Student: The target is a bacterial PadR family transcriptional regulator: MGDAPLSTPVFQILLSLADADLHGYAIIQDVAARTDGDVRLTASTLYAAVKRLLDADWIEELAPRERPPDDDARRRYYRLTPSGRRAVRTEARRLERLTAMARAKRVLPPLRPGDT

The starting nanobody, numbered sequentially like the target, is: QVQLVESGGGSVQAGGSLRLSCAASGRDSSDYHMAWFRQAPGKERENVAVILPSGAVTYYAESVKGRFTISRDNAKNTVYLQMNSLKPEDTAVYYCAAIPPGQGRYGGRWEPEYWGQGTQVTVSS

In silico complex, binder last:
Amino acid sequence: MGDAPLSTPVFQILLSLADADLHGYAIIQDVAARTDGDVRLTASTLYAAVKRLLDADWIEELAPRERPPDDDARRRYYRLTPSGRRAVRTEARRLERLTAMARAKRVLPPLRPGDT
Amino acid sequence: QVQLVESGGGSVQAGGSLRLSCAASGRDSSDYHMAWFRQAPGKERENVAVILPSGAVTYYAESVKGRFTISRDNAKNTVYLQMNSLKPEDTAVYYCAAIPPGQGRYGGRWEPEYWGQGTQVTVSS
């Protein structure tokens, strides 16, 4: 999982968890909103990815005492591990390089100075 | 630098409603988690509600769940708190707050970087 490009579901899940510790349905909602509906994870796609991410130690499940106080007792919450944060960073840098190539080839316009 | 200005506070009878607004300005303000906190006389400031940058994910303190709704309009850089079924216990100064990206650990530790000046809400019996 480490060196290959991340699938769209995996990248988006990790990106949502970079913002906050979330339960599965919240991840689905956040991904759909951030992508303006272009990425709508089904429950089965989400939990298949979550299983792989847990097995890879890129995310971990929060203990019950770490969960938010208004928590539904059945909700399982996840957070990025240091390994998961590195994985999403590596993919983000790969995508950054790809967009730089697109700009060099005039597929995208050049960045304006001060756009940060 | 993010600047936050609250409005919409006031006095209301128990059972009434108020809507607070928070105008955010500053670079990348739409990338922040936005939150409402409140501080009642003699009590510590407490988180009331949080909304993630996408606007799709929210968290509420148990004491306000079902009665308060946080929302945001990123085009206007404005965050709202709709407060319904108000109780005298909701009397407090309400503060808008901005929490940096990557600081959204939900385990009860929201650490704002920027705060508004606060707006008084008074709920009488």
């Amino acid at each position: 999982m480490g060196d290959a490009p991340l699938s769209t579901p995996v990248f988006q899940i990790l990106l949502s968890l970079a913002d906050a510790d979330l339960h599965g349905y919240a991840i689905i909602q956040d991904v759909a909103a951030r992508t303006d509906g272009d990425v709508r994870l089904t429950a089965s796609t989400l939990y298949a990815a979550v299983k792989r991410l847990l097995d890879a130690d890129w995310i971990e499940e929060l203990a019950p005492r770490e969960r938010p106080p208004d928590d539904d007792a059945r909700r399982r919450y996840y957070r990025l591990t240091p390994s998961g944060r590195r994985a999403v960073r590596t993919e983000a840098r790969r995508l950054e390089r790809l967009t730089a190539m697109a700009r060099a080839k005039r597929v995208l316009p050049p960045l304006r100075p001060g756009d940060t | 630098q993010v600047q936050l200005v609250e409005s919409g506070g006031g006095s209301v009878q128990a059972g009434g409603s108020l809507r607070l607004s928070c105008a955010a300005s500053g670079r990348d303000s739409s990338d922040y988690h936005m939150a409402w906190f409140r501080q009642a006389p003699g009590k510590e400031r407490e988180n009331v509600a949080v909304i993630l940058p996408s606007g799709a994910v929210t968290y509420y303190a148990e004491s306000v769940k079902g009665r308060f709704t946080i929302s945001r309009d990123n085009a206007k850089n404005t965050v709202y708190l709709q407060m319904n079924s108000l109780k005298p216990e909701d009397t407090a100064v309400y503060y808008c707050a901005a929490i940096p990206p990557g600081q959204g650990r939900y385990g009860g530790r929201w650490e704002p970087e920027y705060w508004g000046q606060g707006t008084q809400v008074t709920v009488s019996s």

Tutor: All structures and binding outcomes here are computed predictions, not measurements.

Student: Does the nanobody with H33L, M34L and E111K bind more or less avidly than the starting one?

Tutor: Far more avidly, by prediction, so it becomes the parent sequence. In CDR1, His33 hydrogen-bonds to the backbone of target Asp19, whereas Leu33 only grazes Asp19 and Ala20. However, binder Leu52 gains packing against target Leu22, and binder Gly102 gains a backbone hydrogen bond to target Ala18. Binder positions 34 and 111 make no lasting contact, and no single change can take the credit.

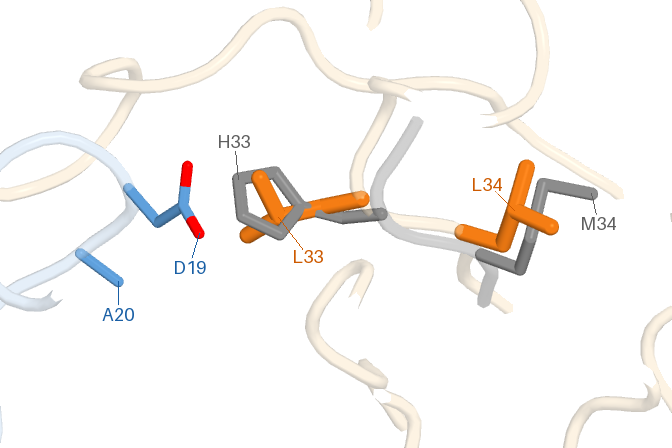
H33L and M34L near target Asp19 and Ala20, with old side chains gray, new ones orange and target residues blue. Each close-up shows one of several predicted models, with close polar atoms joined by dashes; only those that persist from model to model count as bonds in the text.

Student: Is a design with R27H, V57N and G102H worth pursuing?

Tutor: No, it is predicted to bind far worse. His27 drops a hydrogen bond to target Thr116. Asn57 bonds to the backbone of target Ala26 but loses valine's packing against Asp30. His102 keeps the backbone bond to target Ala18 while trading Asp19 for Arg85. The new polar contacts apparently do not make up for those lost.

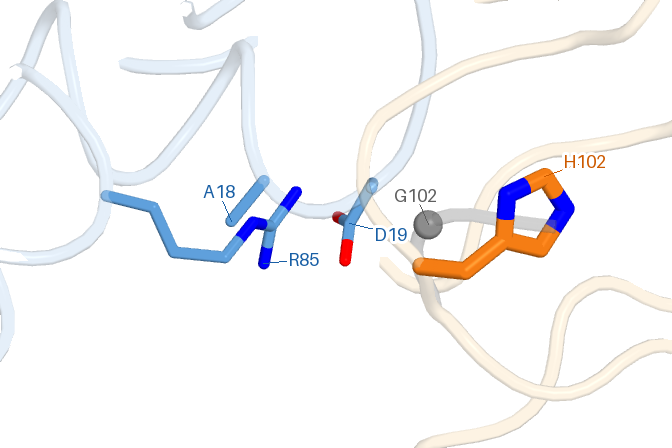
G102H beside target Ala18, Asp19 and Arg85.

Student: What are L33H, L34M and G107L likely to do to binding?

Tutor: Likely diminish it greatly. His33 regains its bond to target Asp19, and Leu107 swaps a backbone bond with target Glu66 for packing against Pro68. Other contacts form too, but binder Gly102 loses both backbone bonds and Leu52 leaves target Leu22 for Ala20, suggesting that the parent's arrangement matters more.

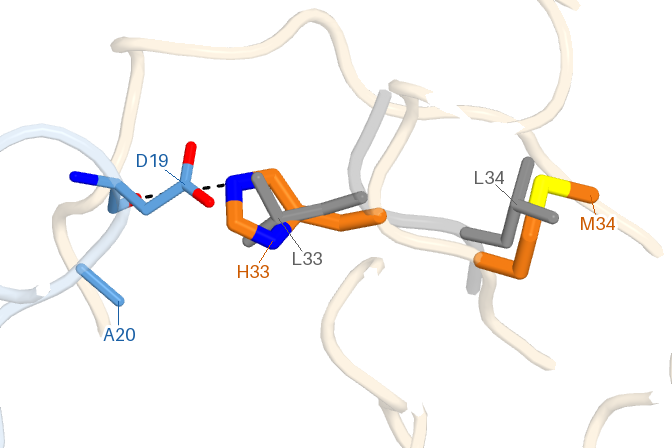
L33H and L34M near target Asp19 and Ala20.

Student: Rank S54T, R105D and W110G against the parent sequence: which binds more strongly?

Tutor: The parent, by a wide predicted margin. Thr54 keeps the hydrogen bond to target Asp30 and adds packing, but Asp105 puts a negative charge beside target Asp21, which probably repels it. Binder Ala56 also leaves target Gln29. Trp110 has no stable target contact, though it might support CDR3.

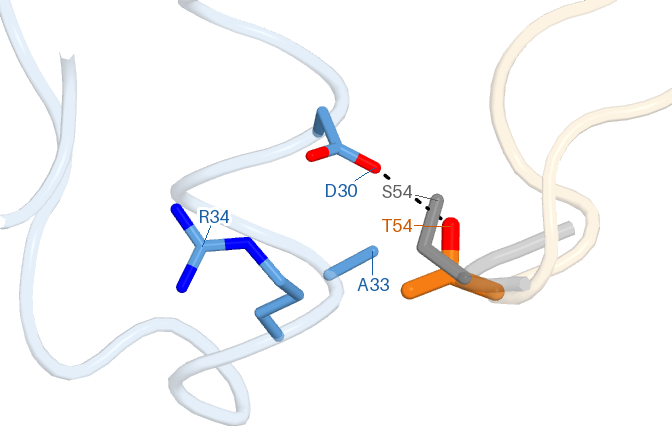
S54T beside target Asp30, Ala33 and Arg34.

Student: With L52M, G102P and R105G, is binding more or less avid?

Tutor: Much less avid in the model, and the nanobody shifts position. Met52 keeps target Leu22 but exchanges Asp19 for Ala20, while Gly105 only brushes the target. Pro102 loses both of glycine's backbone bonds, a plausible cost since proline has no amide hydrogen to donate.

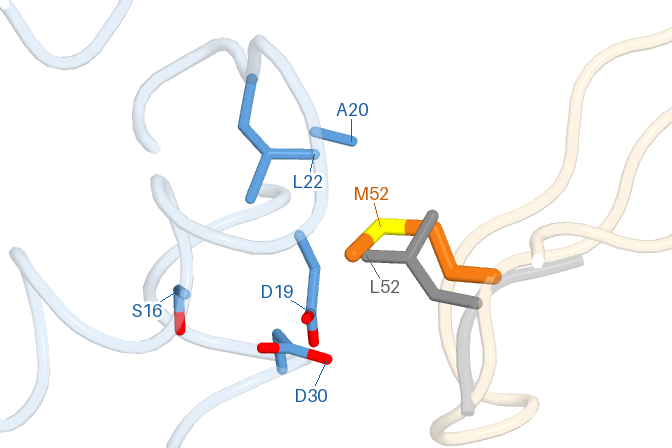
L52M among target Asp19, Ala20 and Leu22.

Student: Are R27N, D28S and P101A worth pursuing?

Tutor: Not for binding, which is predicted to stay about the same, so the parent stays. Asn27 loses the bond to target Thr116, Ser28 remains off the interface, and Ala101 rests against target Asp19, which proline only skims. The Thr116 bond looks dispensable.

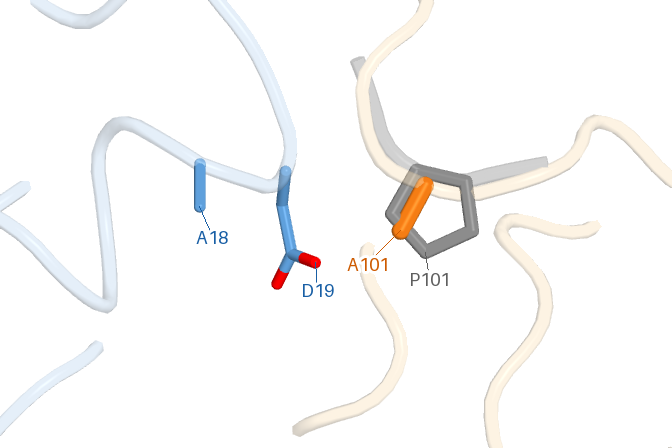
P101A beside target Ala18 and Asp19.

Student: What should I expect from D28E, S54G and G102P?

Tutor: Likely much weaker binding. Glu28 stays clear of the target, and Gly54 gives up serine's bond to target Asp30. Pro102 lies against target Ala18 and Asp19 without hydrogen-bonding to them, so mere contact seems a poor substitute for backbone pairing.

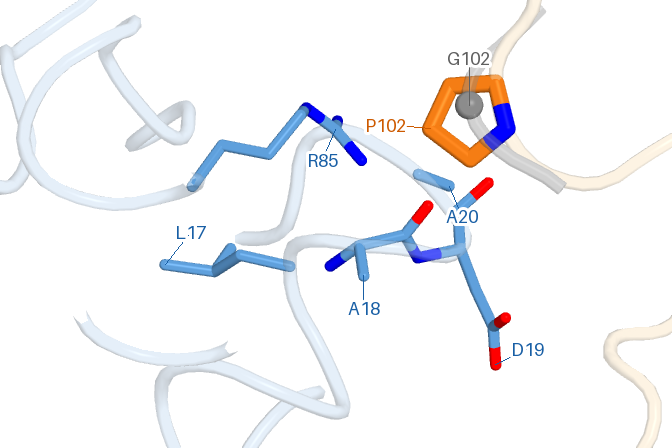
G102P beside target Ala18, Asp19 and Ala20.

Student: Which binds more strongly, the parent or a design with L33M, L52R and Y106V?

Tutor: The parent appears far stronger. The variant has no reliably predicted placement, so its contacts cannot explain why. In the parent, Leu52 sits against target Asp19 and Leu22, and Tyr106 against target Arg79. A long, charged arginine may fit poorly at that leucine contact.

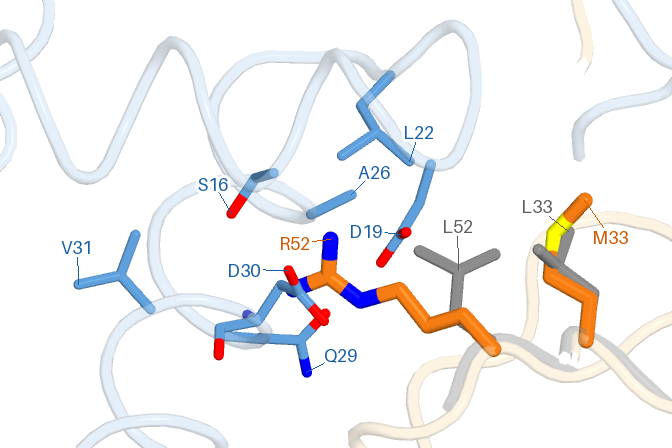
L52R and L33M laid onto the parent's pose, near target Asp19, Leu22 and Asp30.

Student: Do S54V, P101T and G108S make binding more or less avid?

Tutor: Far less avid, as computed. Val54 trades the bond to target Asp30 for packing against Ala33 and Arg34. Thr101 meets target Asp19 while binder Pro53 loses it, and Ser108 makes only glancing contacts. These modest differences do not clearly explain so large a drop.

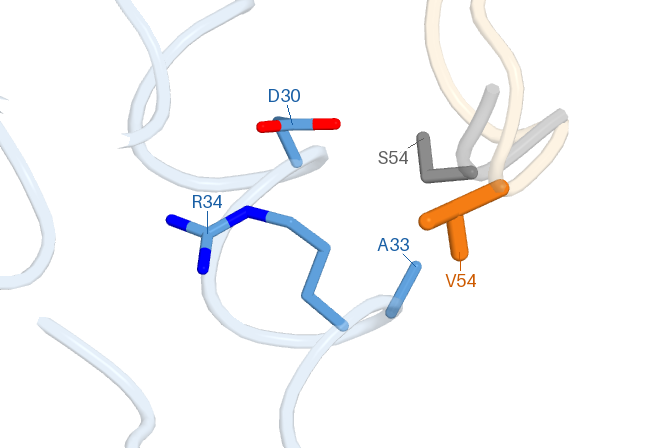
S54V beside target Asp30, Ala33 and Arg34.

Student: Is the combination of P53S, Q103F and Y106R worth pursuing?

Tutor: No, predicted binding is far worse. Ser53 hydrogen-bonds to target Asp19 in place of proline's packing, and Phe103 finds no partner. Arg106 loses tyrosine's contact with target Arg79, perhaps through charge repulsion, and binder Gly102 loses its bond to Asp19.

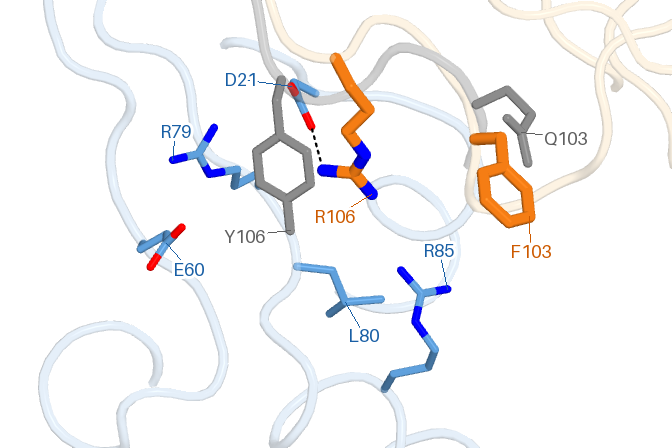
Y106R and Q103F with target Asp21, Arg79 and Arg85.

Student: What are L33F, L52R and Y106R likely to do?

Tutor: Likely diminish binding sharply. No dependable pose emerges, so I can only infer that replacing the side chains that meet target Leu22 and Arg79 is costly. The bulkier Phe33 could also contribute.

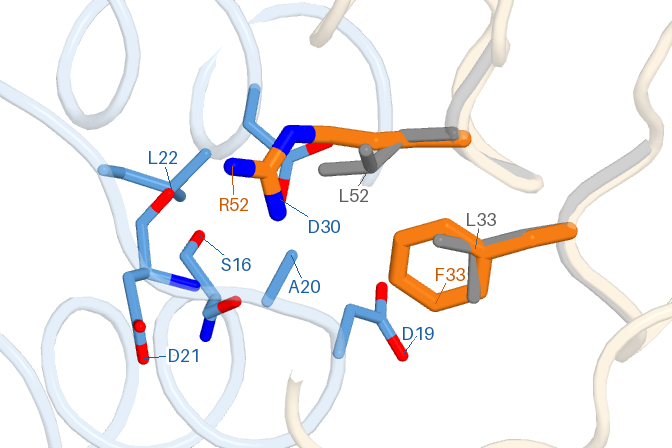
L52R and L33F laid onto the parent's pose, near target Asp19, Ala20 and Leu22.

Student: How does a design with R27I, S54A and G108T rank against the parent?

Tutor: It appears stronger in the prediction and becomes the new parent sequence. In CDR2, Ala54 gives up the bond to target Asp30 and nestles against Ala33 and Arg34, where a methyl group may suit the helix surface. Ile27 loses the bond to target Thr116, and Thr108 loses a faint contact with target Glu66. Only alanine gains contacts, but its contribution is not isolated.

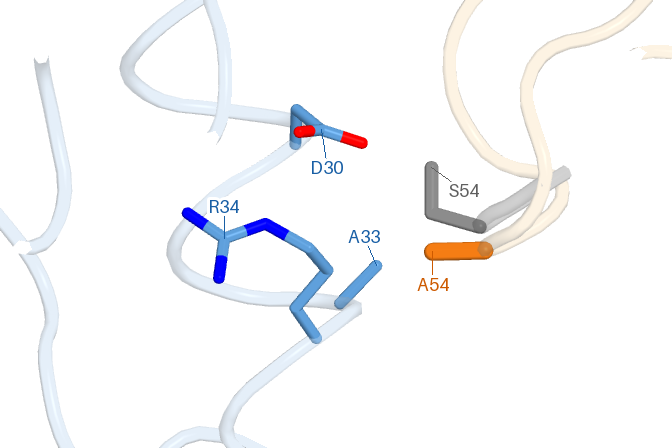
S54A beside target Asp30, Ala33 and Arg34.

Student: Do A54K, A56I and V57L give more or less avid binding than this parent?

Tutor: Far less avid, by prediction, with no trustworthy pose. The parent's Ala54, Ala56 and Val57 lie along the helical stretch from target Ala26 to Arg34. All three replacements are larger and may crowd it.

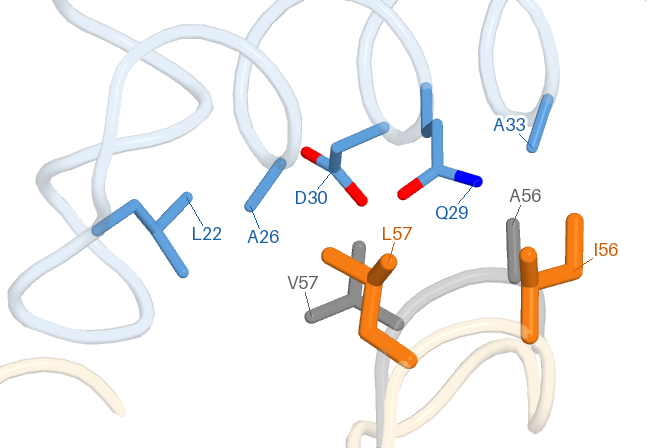
V57L and A56I near target Ala26, Gln29 and Asp30.

Student: Are L52M, P101N and G102K worth pursuing?

Tutor: No, expect far worse binding. Met52 keeps leucine's partners, and binder Asn101 and Leu33 gain contact with target Asp19. But Lys102 loses both backbone bonds and merely grazes target Ala18 and Arg85, which is the likeliest cause.

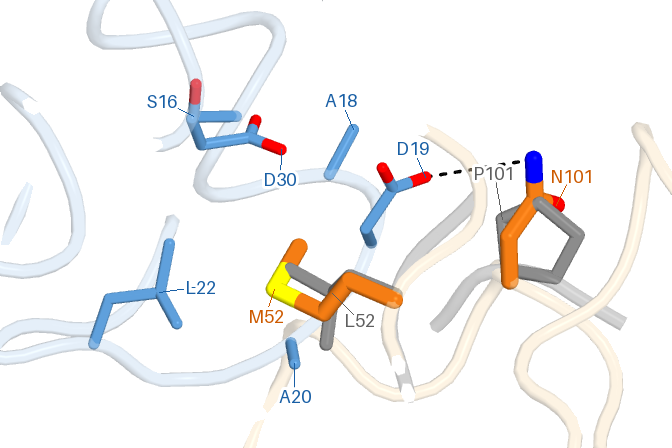
L52M and P101N near target Ala18, Asp19 and Leu22.

Student: What are A54S, G107Y and T108G likely to do to binding?

Tutor: Likely next to nothing, so the parent is kept. Ser54 exchanges alanine's packing for the bond to target Asp30, Tyr107 gains packing against target Pro68, and Gly108 has no lasting contact. Either the changes are each nearly neutral or they offset one another.

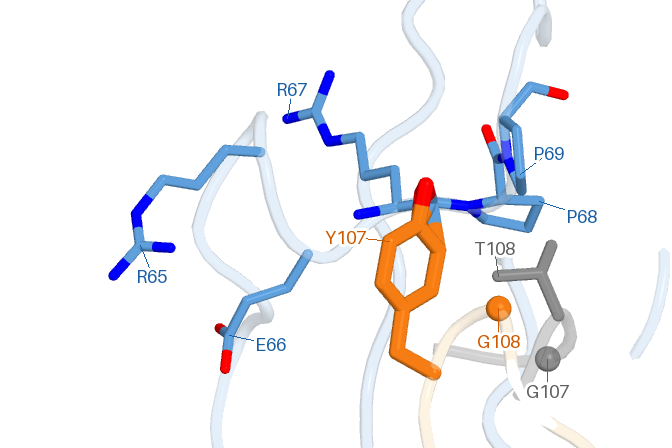
G107Y and T108G near target Glu66 and Pro68, with the parent laid onto the new pose.

Student: Rank V57R, G102N and Y106L against the parent sequence.

Tutor: The parent is predicted to bind far more strongly, and the variant cannot be placed with confidence. Three contact points change together: Val57 against target Ala26 and Asp30, Gly102 against target Ala18 and Asp19, and Tyr106, which in this parent lies against target Leu62, Glu66 and Pro68. Any of them could be responsible.

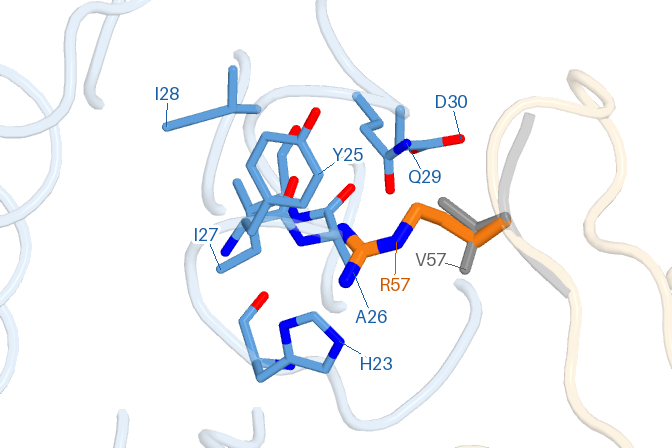
V57R laid onto the parent's pose, near target Ala26, Gln29 and Asp30.

Student: Which design comes out best overall?

Tutor: The one carrying R27I, H33L, M34L, S54A, G108T and E111K, confidently modelled and predicted to bind far better than the start: QVQLVESGGGSVQAGGSLRLSCAASGIDSSDYLLAWFRQAPGKERENVAVILPAGAVTYYAESVKGRFTISRDNAKNTVYLQMNSLKPEDTAVYYCAAIPPGQGRYGTRWKPEYWGQGTQVTVSS

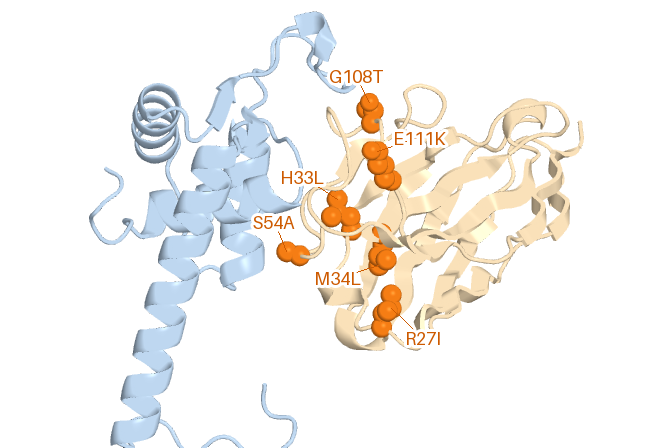
The final complex, with the target pale blue, the binder pale orange and side chains that differ from the start as orange spheres.

Student: So what does this target want from a binder?

Tutor: The predictions favor compact, mostly nonpolar CDR2 side chains: Leu52 against target Asp19 and Leu22, Pro53 against Asp19, and Ala54, Ala56 and Val57 along the target helix, with serine also workable at 54. In CDR3 they favor Gly102, pairing its backbone with target Ala18 and Asp19, and aromatic Tyr106, which meets target Leu62, Glu66 and Pro68 and bonds through its backbone to Asp21. Binder Leu33 and Leu34 may help indirectly.

They disfavor replacing binder Gly102 or Tyr106, putting arginine at 52, crowding the helix, and placing negative charge near target Asp21, though each warning rests on changes made in combination.